# Minibinder interactions with Sulfobacillus DsrE

The starting design is a 93-residue helical minibinder against the sulfur reduction protein DsrE from Sulfobacillus.

Target sequence: MAKLLVLIVSGPNDPAKVKAGLGFSIVSQQSEQVDDVKICFFADGVEVLAPGAIQPFESLIHKVQELGIFTMACQLHAEQKHLDDVIRKEQPTIDLHYVGEDLVKALTEGYQFVSF

Starting binder: SIYIDVVIDRLRGFRSLEGLARLLKLLIEVLEDSDEDNDALIRFLEGMLDAVRSGFGSYESMVERIRWVIDNVDDDDVREKLIDAIEDFLDDN

Modelled complex:
Amino acid sequence: MAKLLVLIVSGPNDPAKVKAGLGFSIVSQQSEQVDDVKICFFADGVEVLAPGAIQPFESLIHKVQELGIFTMACQLHAEQKHLDDVIRKEQPTIDLHYVGEDLVKALTEGYQFVSF
Amino acid sequence: SIYIDVVIDRLRGFRSLEGLARLLKLLIEVLEDSDEDNDALIRFLEGMLDAVRSGFGSYESMVERIRWVIDNVDDDDVREKLIDAIEDFLDDN
């Protein structure tokens, strides 16, 4: 059975890719052929979580939460964009931390990476 | 409420991922034992528990998501049981 790490690297100015990543995560979590799905907002993708940018994606993010899909975001990229405080405050369901070792661990544990 | 703030502040200071995993299991049991339909919140906590056991995430962020679960339970009695479970756990550990 597959284990997926879905990297959302596209920002809110490419909404088709962000929605595709979230939608694929939802479909994959509901598939009997997939054992686990994790989502990581990475690089420009952390901008999706900002106030003023998140609105087109909120229904998909809510579904992700309802399905229990573990979702994280890179604290380093959020800090570089000055978004870390507001994301931490406004998006408590997203695990904001320094994800580098998590991503390396996912590779060593046989997660297949799919980026959007 | 002031009581949830105090209990969550104690949890922030606990700083044991192994302990947090045991706590998440207890919180899932509280929701499972309730008369209310909490399936989405249970799945959310199960995703957290699996992530902690697999070495993903951070302690600080996990505590904030526990706070979110408490804030999003509809039944005040279930909310109180969640808070009590955290406090009892911290008193025992």
């Amino acid at each position: 059975m597959a284990k997926l790490l879905v990297l959302i690297v596209s920002g809110p100015n490419d909404p088709a890719k962000v929605k595709a990543g979230l939608g694929f995560s939802i479909v994959s979590q509901q598939s009997e052929q997939v054992d686990d799905v994790k989502i990581c907002f990475f690089a420009d993708g952390v901008e999706v979580l900002a106030p003023g940018a998140i609105q087109p994606f909120e229904s998909l993010i809510h579904k992700v939460q309802e399905l229990g899909i573990f979702t994280m975001a890179c604290q380093l990229h959020a800090e570089q964009k000055h978004l870390d405080d507001v994301i931490r405050k406004e998006q408590p369901t997203i695990d904001l931390h320094y994800v580098g070792e998590d991503l390396v661990k996912a590779l060593t544990e046989g997660y297949q990476f799919v980026s959007f | 409420s002031i009581y949830i703030d105090v209990v969550i502040d104690r949890l922030r200071g606990f700083r044991s991922l192994e302990g947090l995993a045991r706590l998440l299991k207890l919180l899932i049991e509280v929701l499972e034992d309730s008369d209310e339909d909490n399936d989405a919140l249970i799945r959310f906590l199960e995703g957290m528990l699996d992530a902690v056991r697999s070495g993903f995430g951070s302690y600080e962020s996990m505590v904030e998501r526990i706070r979110w679960v408490i804030d999003n339970v509809d039944d005040d009695d279930v909310r109180e049981k969640l808070i009590d479970a955290i406090e009892d756990f911290l008193d025992d550990n």

The binder docks through helices 3 and 4 and the loop between them. Helix 3 runs past target E66, L67 and F70, the loop reaches target K38, D102 and Y111, and helix 4 lies along target P92 to L96. All structures and binding effects here are computed and would need testing at the bench.

Mutations are always in the binder. Each variant is compared with its parent, the best design up to that point.

## A51→K, S54→N, F56→I, E64→K

This variant is predicted to be severely damaging, and no reliable pose emerges. In the parent, A51 rests on target F70, while F56 nestles among target K38, D102, A106 and Y111. Crowding the first site or losing the ring at the second could be responsible.

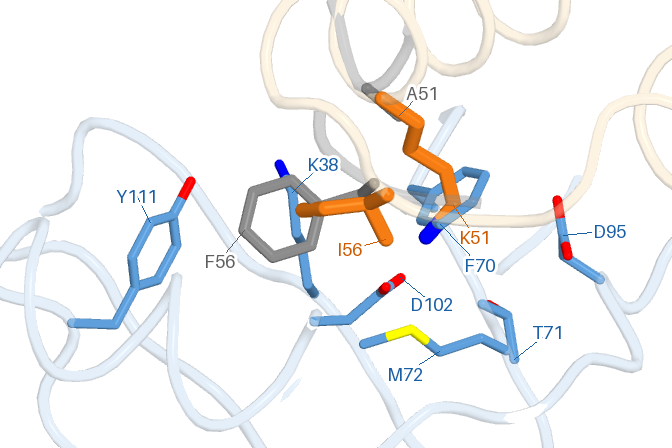
F56→I and A51→K near target K38, F70 and Y111, overlaid on the parent's pose, with old side chains gray, new ones orange and target residues blue. Only one of the repeated predictions is pictured each time, with dashes for its possible hydrogen bonds; a bond that most other predictions lack is treated as absent in the text.

## A40→I, F44→H, A51→K, F56→Y

The predicted damage is heavy, and the binder cannot be placed with confidence. A40 and F44 originally meet target E66 and T93. Tyrosine keeps a ring at position 56, but three other packing residues change with it, obscuring the cause.

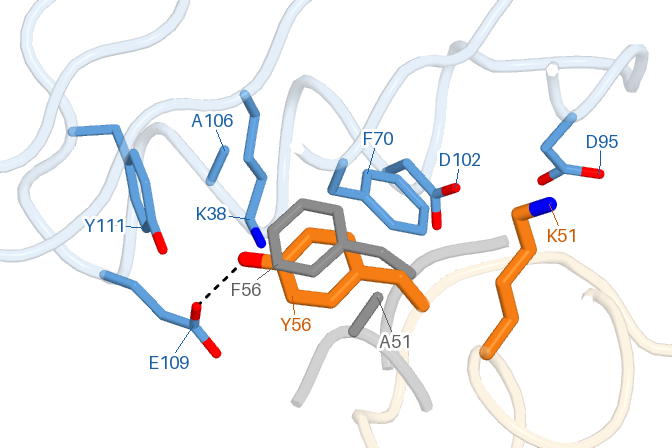
F56→Y and A51→K beside target K38, F70 and Y111.

## M48→A, E64→N

Together these are predicted to be strongly damaging. Position 48 has no lasting target contact either way, and N64 sits closer against target P92. Binder R65 gains target F70 and backbone hydrogen bonds to target T71 and T93, but stops packing against D95. Binder S58 and S61 lose target H97 and L96 respectively, suggesting a poorer fit along that strand.

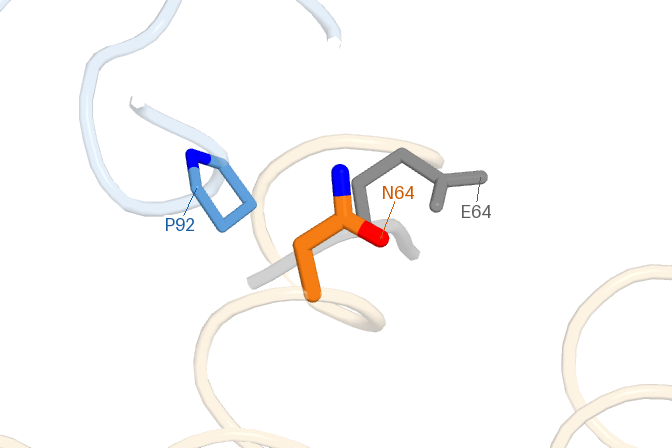
E64→N next to target P92.

## G47→Y, F56→Y, S61→K

The combination is predicted to be very damaging, with docking left uncertain. The parent's G47 grazes target G68 and F70, and S61 hydrogen-bonds to the backbone of target L96. Large side chains may not fit in either place.

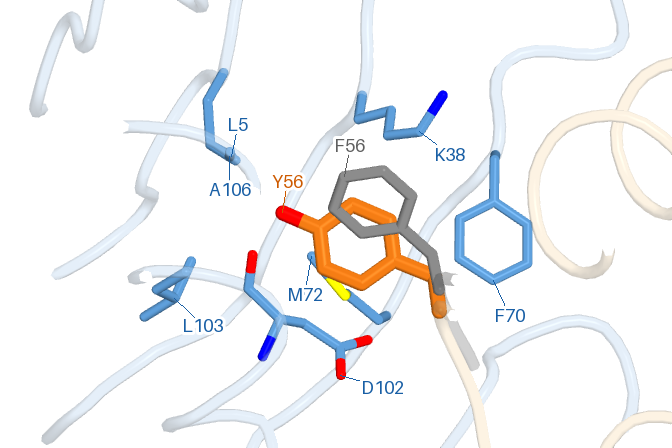
F56→Y near target K38, M72 and D102, overlaid on the parent's pose.

## F44→R, E64→Q

Severe damage is predicted, and no convincing complex forms. E64 only brushes target P92, so the likelier cause is replacing F44, which covers target T93, with a flexible, charged side chain.

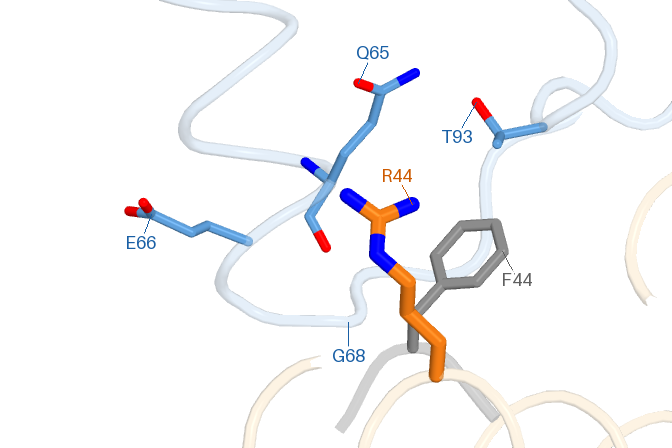
F44→R near target E66 and T93.

## G57→S, R67→E, L82→I

These mutations are predicted to be highly damaging and yield no dependable pose. Only G57 has a steady target contact in the parent, a backbone hydrogen bond to D102. Glycine may allow a loop shape that serine strains, although the other mutations could affect the fold.

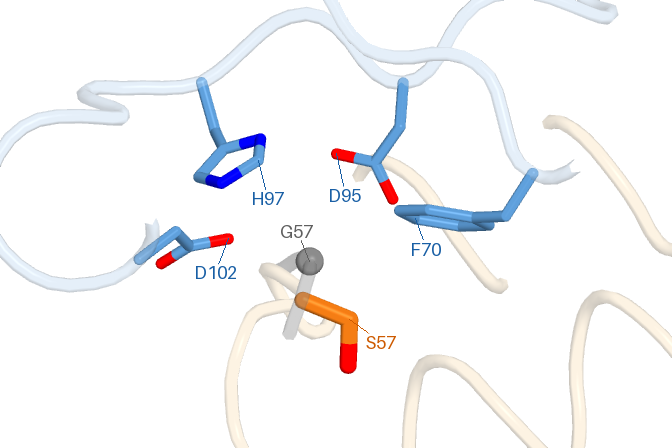
G57→S near target H97 and D102, overlaid on the parent's pose.

## A51→W, S58→F

This pair is predicted to be badly damaging, leaving the binder's position unresolved. A51 fits against target F70, while S58 bonds through its backbone to target D95 and touches H97. Two large rings probably overfill these spaces.

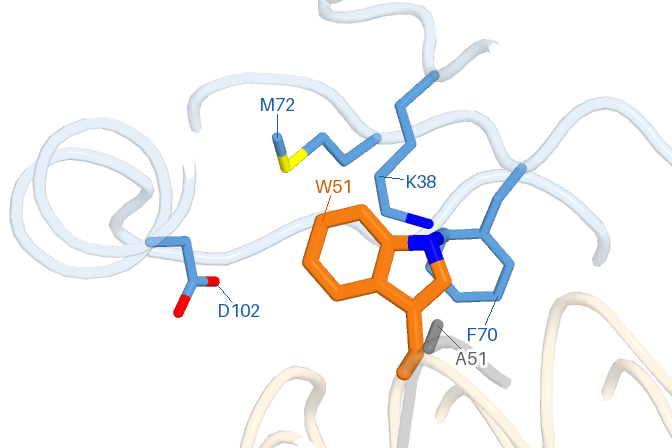
A51→W near target K38 and F70.

## S54→G, F56→M, S61→G, R65→M

The set is predicted to be deeply damaging, and no trustworthy pose results. It removes both the F56 ring and the charge behind R65's salt bridge to target D95. Neither these losses nor the new glycines can be blamed individually.

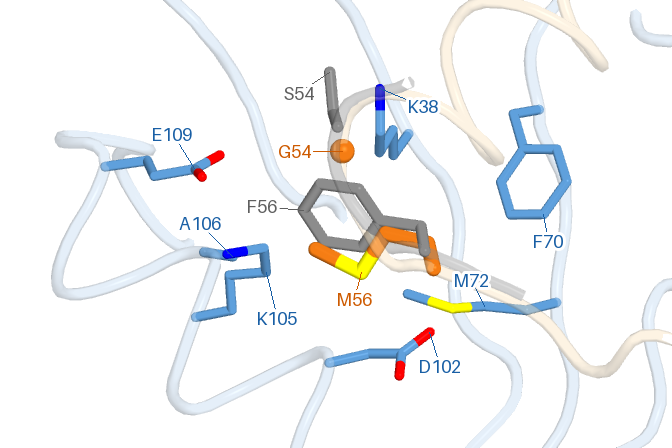
F56→M and S54→G near target K38, D102 and K105, overlaid on the parent's pose.

## G57→T, S61→M

The prediction is one of major damage, without a credible docking. Branched threonine may distort the loop at target D102, and methionine may be too long where serine approaches target D95 and L96.

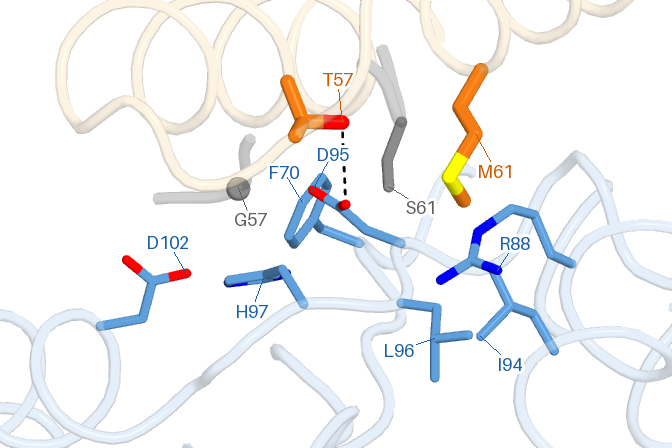
S61→M and G57→T near target D95, L96 and D102.

## R43→N, F56→L, E64→S, R65→Y

This variant is predicted to be severely damaging and has no settled pose. The parent's R43 hydrogen-bonds to the backbone of target E66 and lies against L67. Asparagine may fall short of both, while the contacts of F56 and R65 are also put at risk.

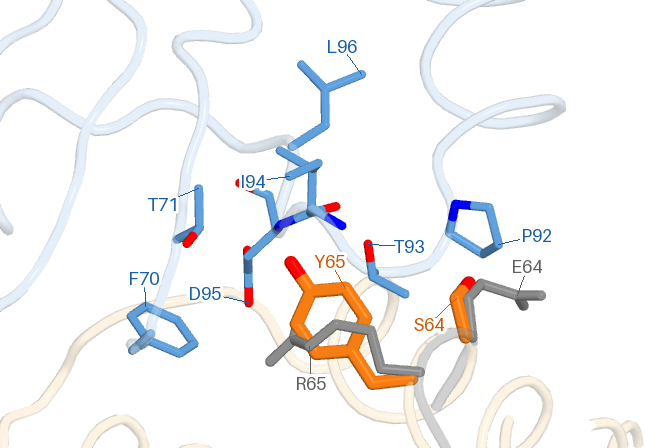
R65→Y and E64→S near target P92, T93 and D95, overlaid on the parent's pose.

## R43→E, S54→T

These two are predicted to be damaging. E43 only skims target E66, L67 and G68, losing arginine's hydrogen bond and packing. T54, like serine, just brushes target K105 and E109. The charge reversal beside acidic E66 is therefore the likelier cause.

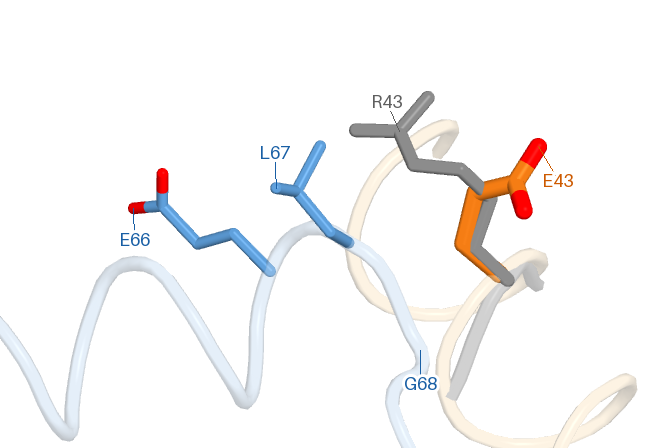
R43→E beside target E66, L67 and G68.

## D50→R, R65→Q

The pair is predicted to be advantageous and becomes the parent. D50 formed a salt bridge with target K38 but sat near the like charge of target D36. R50 instead pairs with D36 and hydrogen-bonds to the backbone of target G68.

Binder Q65 keeps contact with target T93 and replaces the salt bridge to D95 with a hydrogen bond, while F56 gains target M72. Turning repulsion into attraction at position 50 plausibly helps, though neither mutation is tested alone.

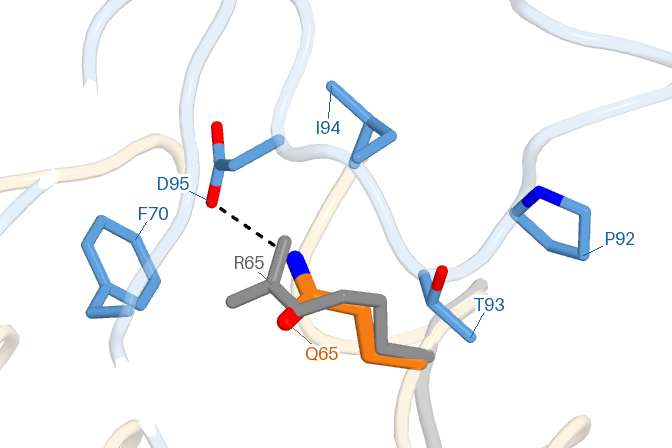
R65→Q near target T93 and D95.

## I2→P, S61→G, M62→Y, E64→N

This set is predicted to be advantageous and is carried forward. Y62 takes over methionine's place against target F70, perhaps benefiting from ring-to-ring packing. G61 gives up the bond to target L96, and binder Q65 shifts its hydrogen bond from target D95 to the T93 backbone. N64 lightly touches target R88 and P92, and P2 has no steady contact. S61→G and E64→N both appeared in damaging variants, so their company seems to matter.

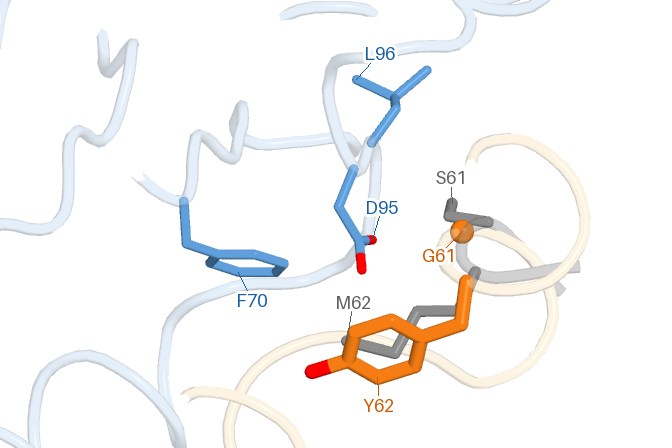
M62→Y and S61→G near target F70, D95 and L96.

## A51→L, F56→M, Y62→N

Heavy damage is predicted, and the pose becomes unreliable. A51 and Y62 both meet target F70 in the parent. Enlarging one and shrinking the other may spoil that fit, just as the loop loses its F56 ring.

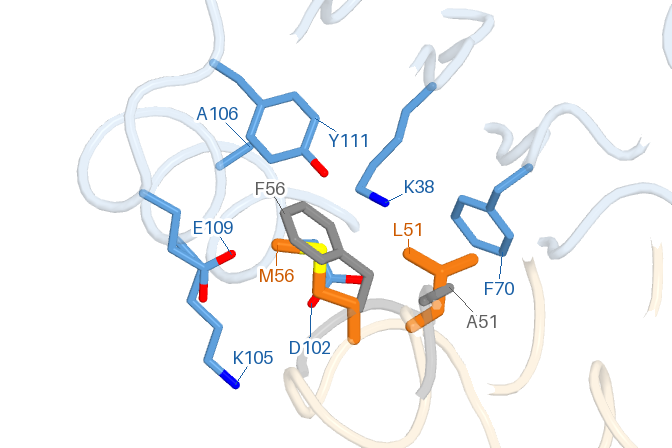
F56→M and A51→L near target K38, F70 and Y111.

## D33→E, M48→A, S54→G

These are predicted to be advantageous, giving a new parent. Position 33 has no steady target contact, and position 48 grazes target F70 before and after. G54 stays near target K105 and E109 but no longer brushes K38 and Y111. These contacts do not explain the gain.

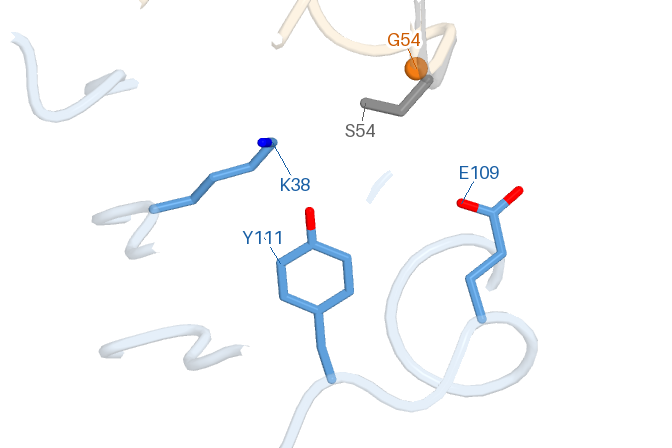
S54→G near target K38, E109 and Y111.

## G57→N, Q65→E

This variant is predicted to be strongly damaging, with no well-defined complex. Position 57 again loses its glycine. Glutamate at binder position 65 also lacks the amide suited to bonding with the target T93 backbone, and brings negative charge near target D95.

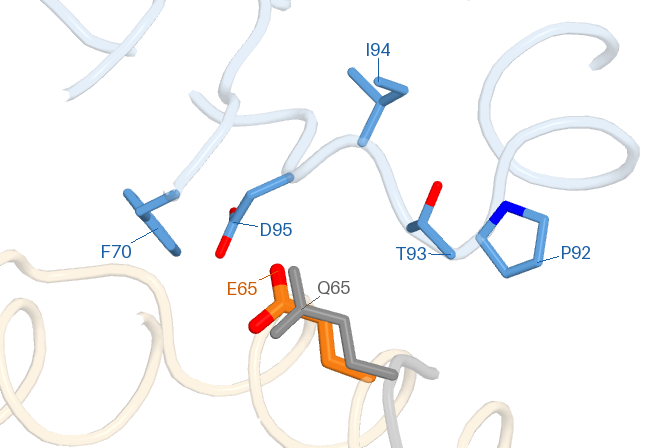
Q65→E near target T93 and D95.

## G47→L, A48→L, S58→T

The three together are predicted to be very damaging. L47 presses on target G68, and L48 has no lasting contact. T58 retains the backbone bond to target D95 and contact with H97, but loses serine's additional bond to D95. Although G54 gains a backbone bond to target K105, binder A40 and R43 lose their hold on target E66 and L67. Added bulk may lever helix 3 away.

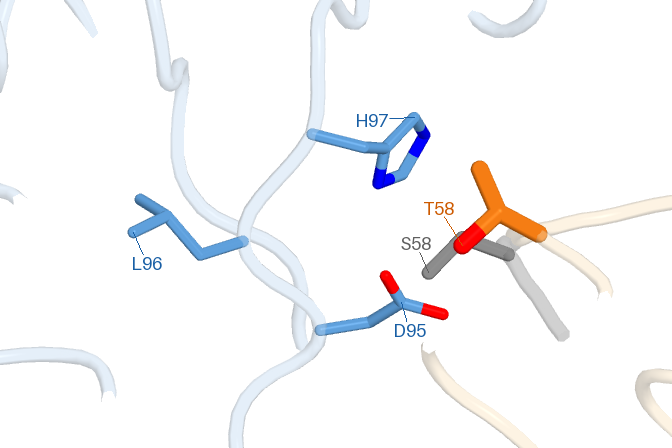
S58→T beside target D95, L96 and H97.

## The resulting design

The best design carries I2→P, D33→E, M48→A, D50→R, S54→G, S61→G, M62→Y, E64→N and R65→Q. Its modelled interface is confident, and it is predicted to be far better than the start.

Final binder: SPYIDVVIDRLRGFRSLEGLARLLKLLIEVLEESDEDNDALIRFLEGALRAVRGGFGSYEGYVNQIRWVIDNVDDDDVREKLIDAIEDFLDDN

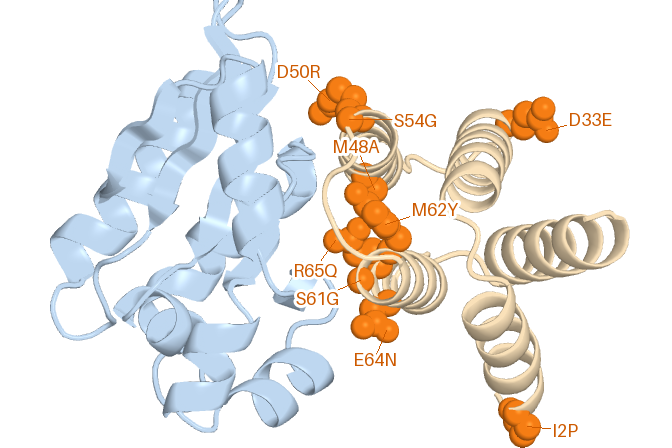
The whole final complex, with the target pale blue, the binder pale orange and side chains that differ from the start as orange spheres.

## What the predictions favor

On helix 3, the predictions favor arginines at binder positions 43 and 50, reaching target E66 and D36 respectively, with small residues at 40, 47 and 51. Target F70 is met by binder A51 and Y62, and the target's P92–T93 patch by binder F44, N64, Q65 and W68. Neutral amides appear to suit binder positions 64 and 65.

The loop is best left with F56 against target K38, A106 and Y111, G57 bonding to target D102, and S58 bonding to target D95. Every variant that replaces one of these three fares much worse, although always alongside other mutations.

The predictions also discourage bulk at binder positions 47, 51 and 61, and acidic side chains at 43, 50 and 65, which face acidic target residues. Because mutations come in groups, these preferences remain inferences.